Side-chain changes in a minibinder against the PKN2 REM-1 domain

The target was the REM-1 domain of zebrafish serine/threonine-protein kinase N2: DTPKSETRMSTNSNRLAALKKQADIELKVKQGAEDMIQMYSNGSSKDRKLLAAAQQMLQDSKTKIEFIRMQILKASQTSEI

The starting design was a helical minibinder of 91 residues: MSAEELLRLIRRLGRRIDRVRKRASRLPVSQAIKDALARKVAIFELLDKYLNSDEGDLMVAARLFSRLERQFRGAQRELRRQVREARRRAA

Computed backbone of the complex, before any changes:
């Protein structure tokens, strides 16, 4: 009956586009965390607690970016033996 | 949503987290959950300052707020679980 391969390719292309958009947004979040770190780099001891929070947010963004990039790689794989 | 509306949400959630942190300090729960709550208060304070700064981006702040709200709900579930476990042992 109707082949499903064309539907699968279209769905995969849409997923890839969504993942790339998510990566772009998360990169902006990472840049925001870097801005926050810069705001408190030379601050007082009270600012050091806020700096530590911003550094945690940066690490979380880096981890999420790596996860999204792995999903992009997985979605883009088409090779088979 | 406006920056003013997001600031009101951030401040309300931050106060709620701080109240939960204070109550948790008197409960038979792990230090790990107490520390996690304190970190969440610091992160919401940071978001308030970020959104009020010249570098503040409304889209970035809104995304971070949603992520941190979800993380707080997870922390609340864990806190309630530890309290129930402690009460079971005391019974």
């Amino acid at each position: 009956d109707t082949p499903k391969s064309e539907t699968r390719m279209s769905t995969n292309s849409n997923r890839l586009a969504a993942l790339k958009k998510q990566a772009d947004i998360e990169l902006k979040v990472k840049q925001g965390a870097e801005d926050m770190i810069q705001m408190y780099s030379n601050g007082s001891s009270k600012d050091r607690k806020l700096l530590a929070a911003a550094q945690q947010m940066l690490q979380d963004s880096k981890t999420k970016i790596e996860f999204i990039r792995m999903q992009i790689l997985k979605a883009s794989q088409t090779s088979e033996i | 949503m406006s920056a003013e509306e997001l600031l009101r949400l951030i401040r309300r959630l931050g106060r709620r987290i701080d109240r939960v942190r204070k109550r948790a300090s008197r409960l038979p729960v792990s230090q790990a959950i107490k520390d996690a709550l304190a970190r969440k208060v610091a992160i919401f304070e940071l978001l308030d300052k970020y959104l009020n700064s010249d570098e503040g981006d409304l889209m970035v702040a809104a995304r971070l707020f949603s992520r941190l709200e979800r993380q707080f709900r997870g922390a609340q579930r864990e806190l309630r679980r530890q309290v129930r476990e402690a009460r079971r042992r005391a019974a």

The site lay on the target's helices. Its middle was largely hydrophobic, with Val29, Met36, Tyr40, Leu50 and Met57, and around it sat charged residues such as Glu26, Asp35, Asp60 and Lys64. The binder faced it with helices 2 and 3 and the loop between them. Every structure and binding outcome here came from computation, with no experiment behind it. Each variant was built on the best design so far, which I'll call the reference.

The first variant changed binder Glu55 to Lys, in the loop. Predicted binding was far better than that of the starting design. The glutamate had only grazed target Asp35 and Met39, whereas the lysine rested against Asp35. Replacing a negative charge with a positive one beside an aspartate plausibly removed repulsion, although no salt bridge appeared. Binder Met59 also gained contact with target Lys28, while binder Ile43 lost target Ala53. This became the reference.

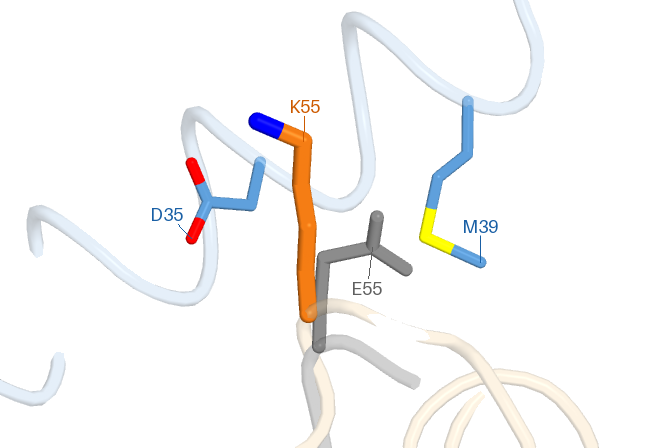
Binder Glu55 to Lys beside target Asp35 and Met39, with the old side chain gray, the new one orange and target residues blue. Each close-up shows one of several predicted models, with close polar atoms joined by dashes; only those that persist from model to model count as bonds in the text.

Next came Tyr50 to Asn in binder helix 2, together with Val60 to Ser and Arg63 to Lys in helix 3. I'd call this combination a heavy loser for predicted binding. In the reference, Tyr50 lay against target Met36, Val60 against target Lys28 and Val29, and Arg63 against target Ile25 and Val29. The variant could not be placed reliably on the target. Lost hydrophobic surface was a likely cause, but this variant alone could not apportion the blame.

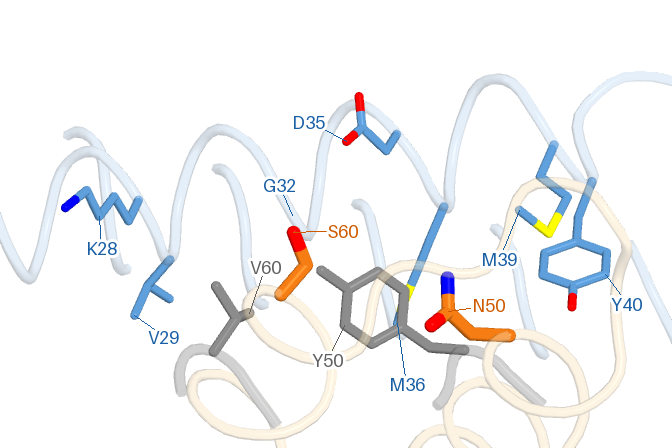
Binder Tyr50 to Asn and Val60 to Ser, with target residues including Lys28, Val29 and Met36.

The binder with Arg67 to Leu, in helix 3, was a much weaker predicted hit than the reference. The arginine had formed a salt bridge with target Glu26, despite lying near the positive charge of target Lys64. With leucine, no trustworthy arrangement of the complex emerged. I infer that a polar partner for Glu26 mattered more than relief from that repulsion.

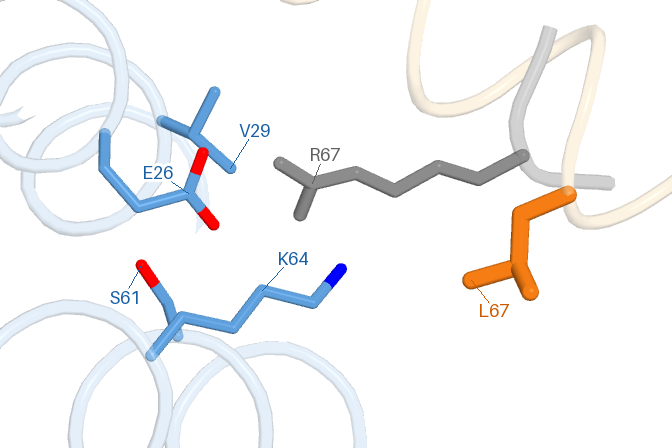
Binder Arg67 to Leu, with target Glu26, Val29, Ser61 and Lys64.

With binder Val60 to Ser alone, the modelled grip loosened sharply. Valine had leaned on target Lys28 and Val29, and the smaller, polar serine left the binder's position uncertain. This change was therefore damaging by itself, probably because a hydroxyl is a poor substitute for valine's nonpolar branches.

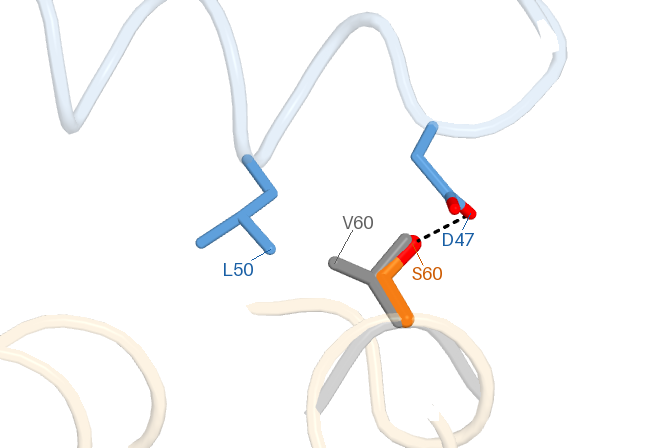
Binder Val60 to Ser, with the reference binder overlaid on the variant's pose and target Asp47 and Leu50 drawn.

After binder Tyr50 to Val, computed binding was far worse than that of the reference. The tyrosine had lain on target Met36, and without it the binder found no convincing placement. Aromatic rings pair well with methionine, and a short hydrophobic side chain apparently could not stand in.

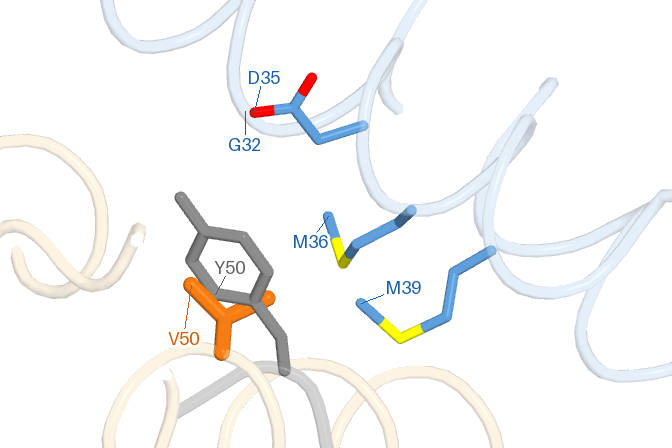
Binder Tyr50 to Val, with target Gly32, Asp35, Met36 and Met39.

I'd call binder Arg63 to Ile a predicted winner. Arginine had touched target Ile25 and Val29, while isoleucine touched only Val29, and binder Leu64 lost its own contact with that valine. The contacts alone did not explain the gain, though a compact, uncharged side chain may have suited this nonpolar patch. Ile63 joined Lys55 in the reference.

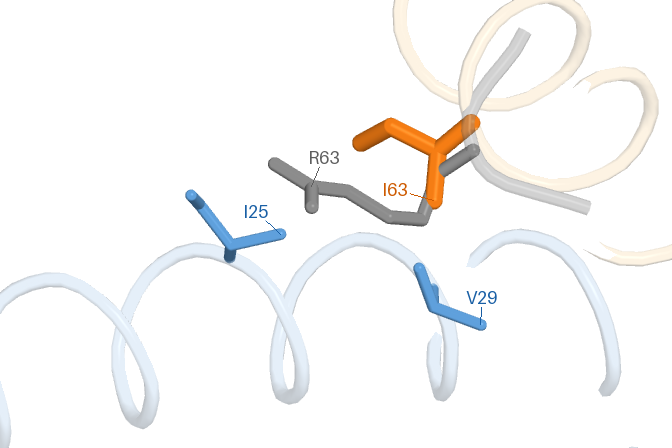
Binder Arg63 to Ile, with target Ile25 and Val29.

The binder with Tyr50 to Asp was computed to be a far weaker hit than the reference. Aspartate still reached target Met36, but binder Leu46 lost target Leu50 and Ala53, and binder Ser53 lost target Met39. A carboxylate is costly to strip of water and gets little back from methionine, which may have unsettled the neighbouring packing.

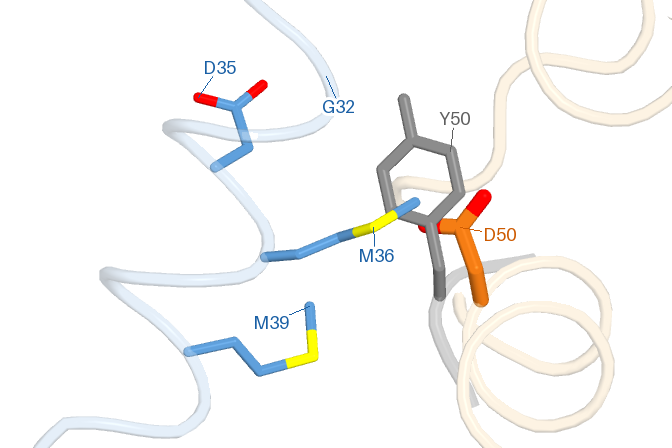
Binder Tyr50 to Asp, with target Gly32, Asp35, Met36 and Met39.

Another variant combined Arg39 to Gly and Ile43 to Ala in binder helix 2 with Gln71 to Lys in helix 3. Its predicted grip tightened. Position 39 had no lasting target contact before or after. Ile43 had rested on target Met57, whereas alanine merely brushed Met57 and Ala53. Lys71 formed a salt bridge with target Asp60, where glutamine had lacked a steady partner. Binder Val60 and Leu64 also settled against target Val29, and binder Arg67 against target Lys64. The charge pair may have helped, as may reduced bulk at position 43, but the changes arrived together. All three were carried forward.

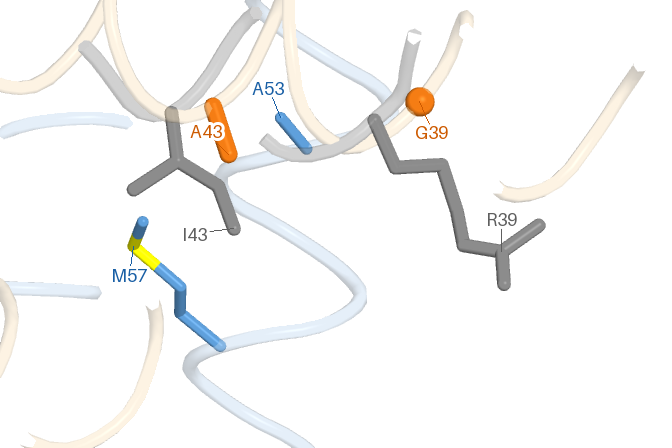
Binder Ile43 to Ala and Arg39 to Gly, with target Ala53 and Met57.

Then came binder Ala43 to Trp, Val60 to Gln and Leu64 to Met, which I'd call a predicted loser by a wide margin. Ala43 had sat lightly by target Ala53 and Met57, Val60 on target Lys28 and Val29, and Leu64 across target Val29 and Met57. The new complex was too uncertain to read. Crowding by tryptophan and another polar residue at position 60 were both plausible causes.

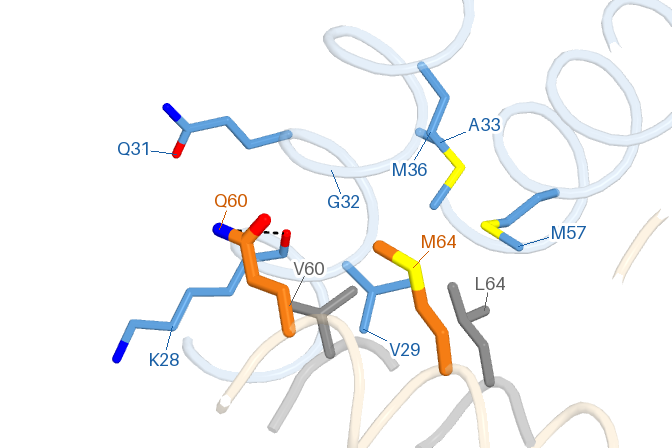
Binder Leu64 to Met and Val60 to Gln, with target residues including Lys28, Val29, Met36 and Met57.

The binder with Ala42 to Gln, in helix 2, was a predicted hit comparable to the reference. Both side chains lay against the target's Lys49, so the longer amide seemed to add nothing useful. Alanine stayed.

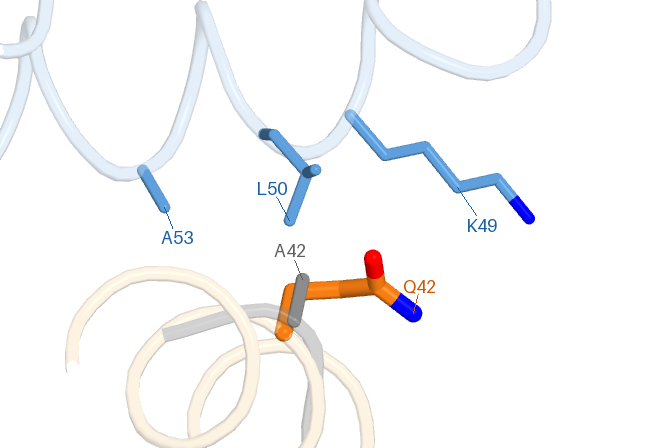
Binder Ala42 to Gln, with target Lys49, Leu50 and Ala53.

With binder Arg67 to Tyr, the modelled grip neither tightened nor loosened. Tyrosine replaced the salt bridge to target Glu26 with a hydrogen bond and lay against both Glu26 and target Lys64, while binder Glu45 lost target Leu50. Set beside the leucine result, this suggested that the position needed a hydrogen-bond donor for Glu26, charged or not. The reference kept arginine.

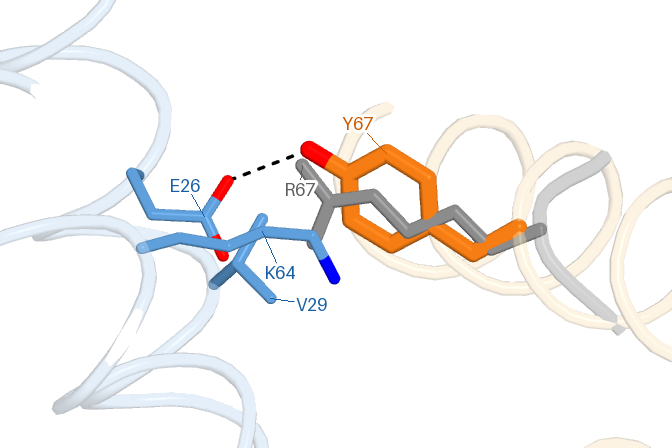
Binder Arg67 to Tyr, with target Glu26, Val29 and Lys64.

After Ser53 to Tyr, in the binder's loop, expected binding was on par with the reference. Either residue touched target Met39. Binder Glu45 gained a salt bridge to target Lys46, and binder Leu47 reached target Met57. However, binder Lys49 came near the like charge of Lys46, and binder Ala42, Leu46 and Tyr50 lost target Lys49, Leu50 and Gly32, respectively. Gains and losses perhaps cancelled, and serine stayed.

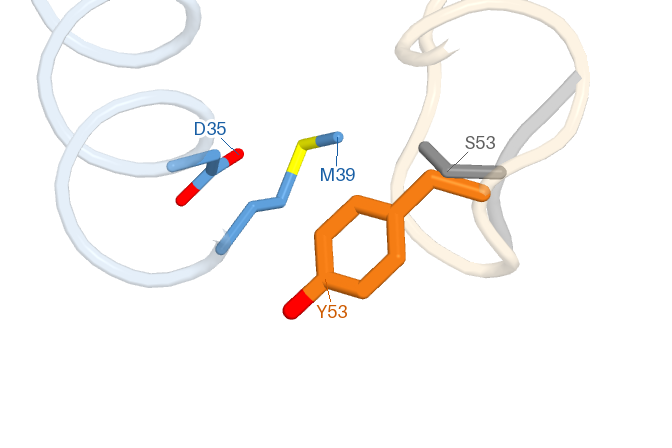
Binder Ser53 to Tyr, with target Asp35 and Met39.

One variant changed each binder helix in turn, with Ala3 to Val, Ile33 to Leu and Leu64 to Asn. I'd call it neutral for predicted binding. Positions 3 and 33 had no stable target contact in either form. Leucine had spanned target Val29 and Met57, while asparagine only skimmed them and Met36. Binder Leu47 picked up Met57, possibly compensating, and binder Lys49 lost target Tyr40. Position 64 seemed more forgiving than its hydrophobic surroundings implied, but none of these changes was kept.

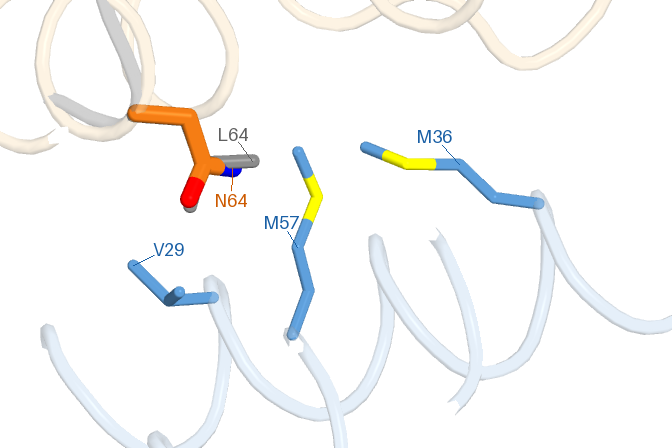
Binder Leu64 to Asn, with target Val29, Met36 and Met57.

The binder with Leu46 to Ile, in helix 2, was modelled as a comparable hit. Leucine had nestled among target Met36, Tyr40, Leu50, Ala53, Ala54 and Met57. Isoleucine retained Met36, Tyr40 and Leu50, which may have been the essential part. Binder Tyr50 gained target Met39, and binder Leu64 lost target Met57. The reference was unchanged.

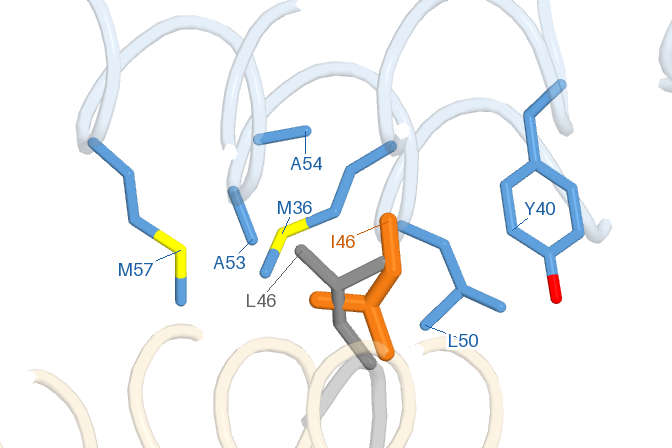
Binder Leu46 to Ile, with target Met36, Tyr40, Leu50, Ala53, Ala54 and Met57.

With Asn52 to Gln, at the end of binder helix 2, the predicted grip stayed about the same. Neither amide engaged the target consistently, so little effect made sense, although binder Lys49 slipped off target Tyr40. Asparagine stayed.

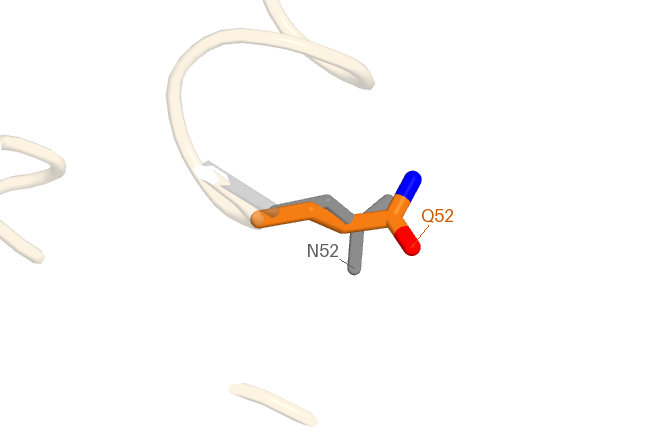
Binder Asn52 to Gln, with no target residue near enough to draw.

After binder Lys71 to His, computed binding was level with the reference. Histidine gave up the salt bridge to target Asp60 and found no other steady partner, while binder Arg70 came near the like charge of target Lys64. The contacts did not explain this tolerance, which cautioned against crediting the earlier combined gain to that bridge alone. Lysine stayed.

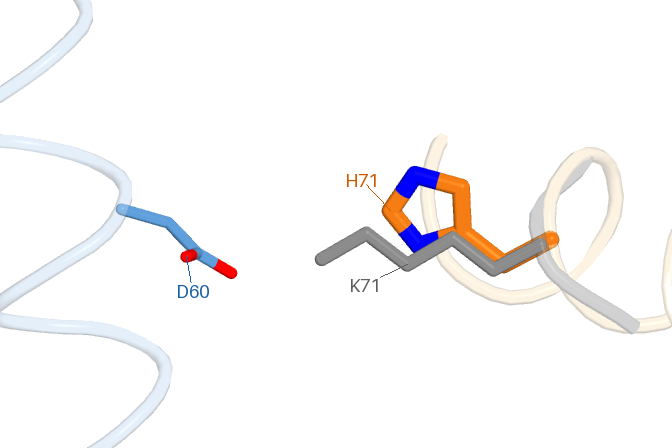
Binder Lys71 to His, with target Asp60.

The best design overall carried Arg39 to Gly, Ile43 to Ala, Glu55 to Lys, Arg63 to Ile and Gln71 to Lys. It was predicted to bind far better than the start, with a confidently modelled interface.

Its sequence was: MSAEELLRLIRRLGRRIDRVRKRASRLPVSQAIKDALAGKVAAFELLDKYLNSDKGDLMVAAILFSRLERKFRGAQRELRRQVREARRRAA

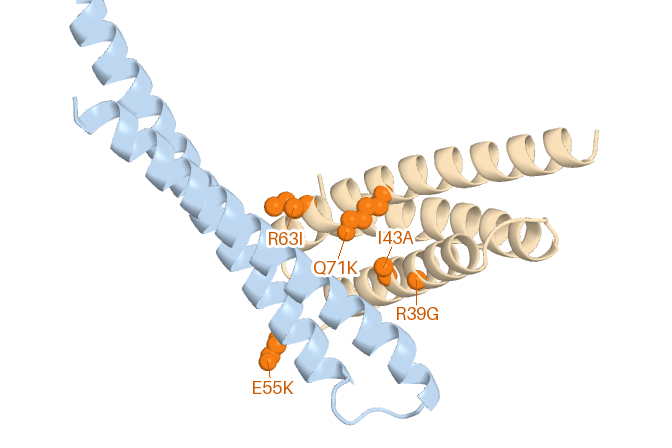
The whole final complex, with the target pale blue, the binder pale orange and side chains that differ from the start as orange spheres.

So what did this target want? The predictions favored a hydrophobic centre on the binder: leucine or isoleucine at 46 against target Met36, Tyr40 and Leu50, tyrosine at 50 over Met36, and valine at 60 and isoleucine at 63 against target Val29. Around it they favored lysine over glutamate at 55, beside target Asp35, and a donor such as arginine or tyrosine at 67 for target Glu26. Binder Gly39, Ala43 and Lys71 were favored as a group, while positions 42, 52, 53, 64 and 71 tolerated an alternative. The predictions argued most clearly against trading the binder's Tyr50 ring for a short or acidic side chain, making its Val60 polar, or leaving target Glu26 without a polar partner.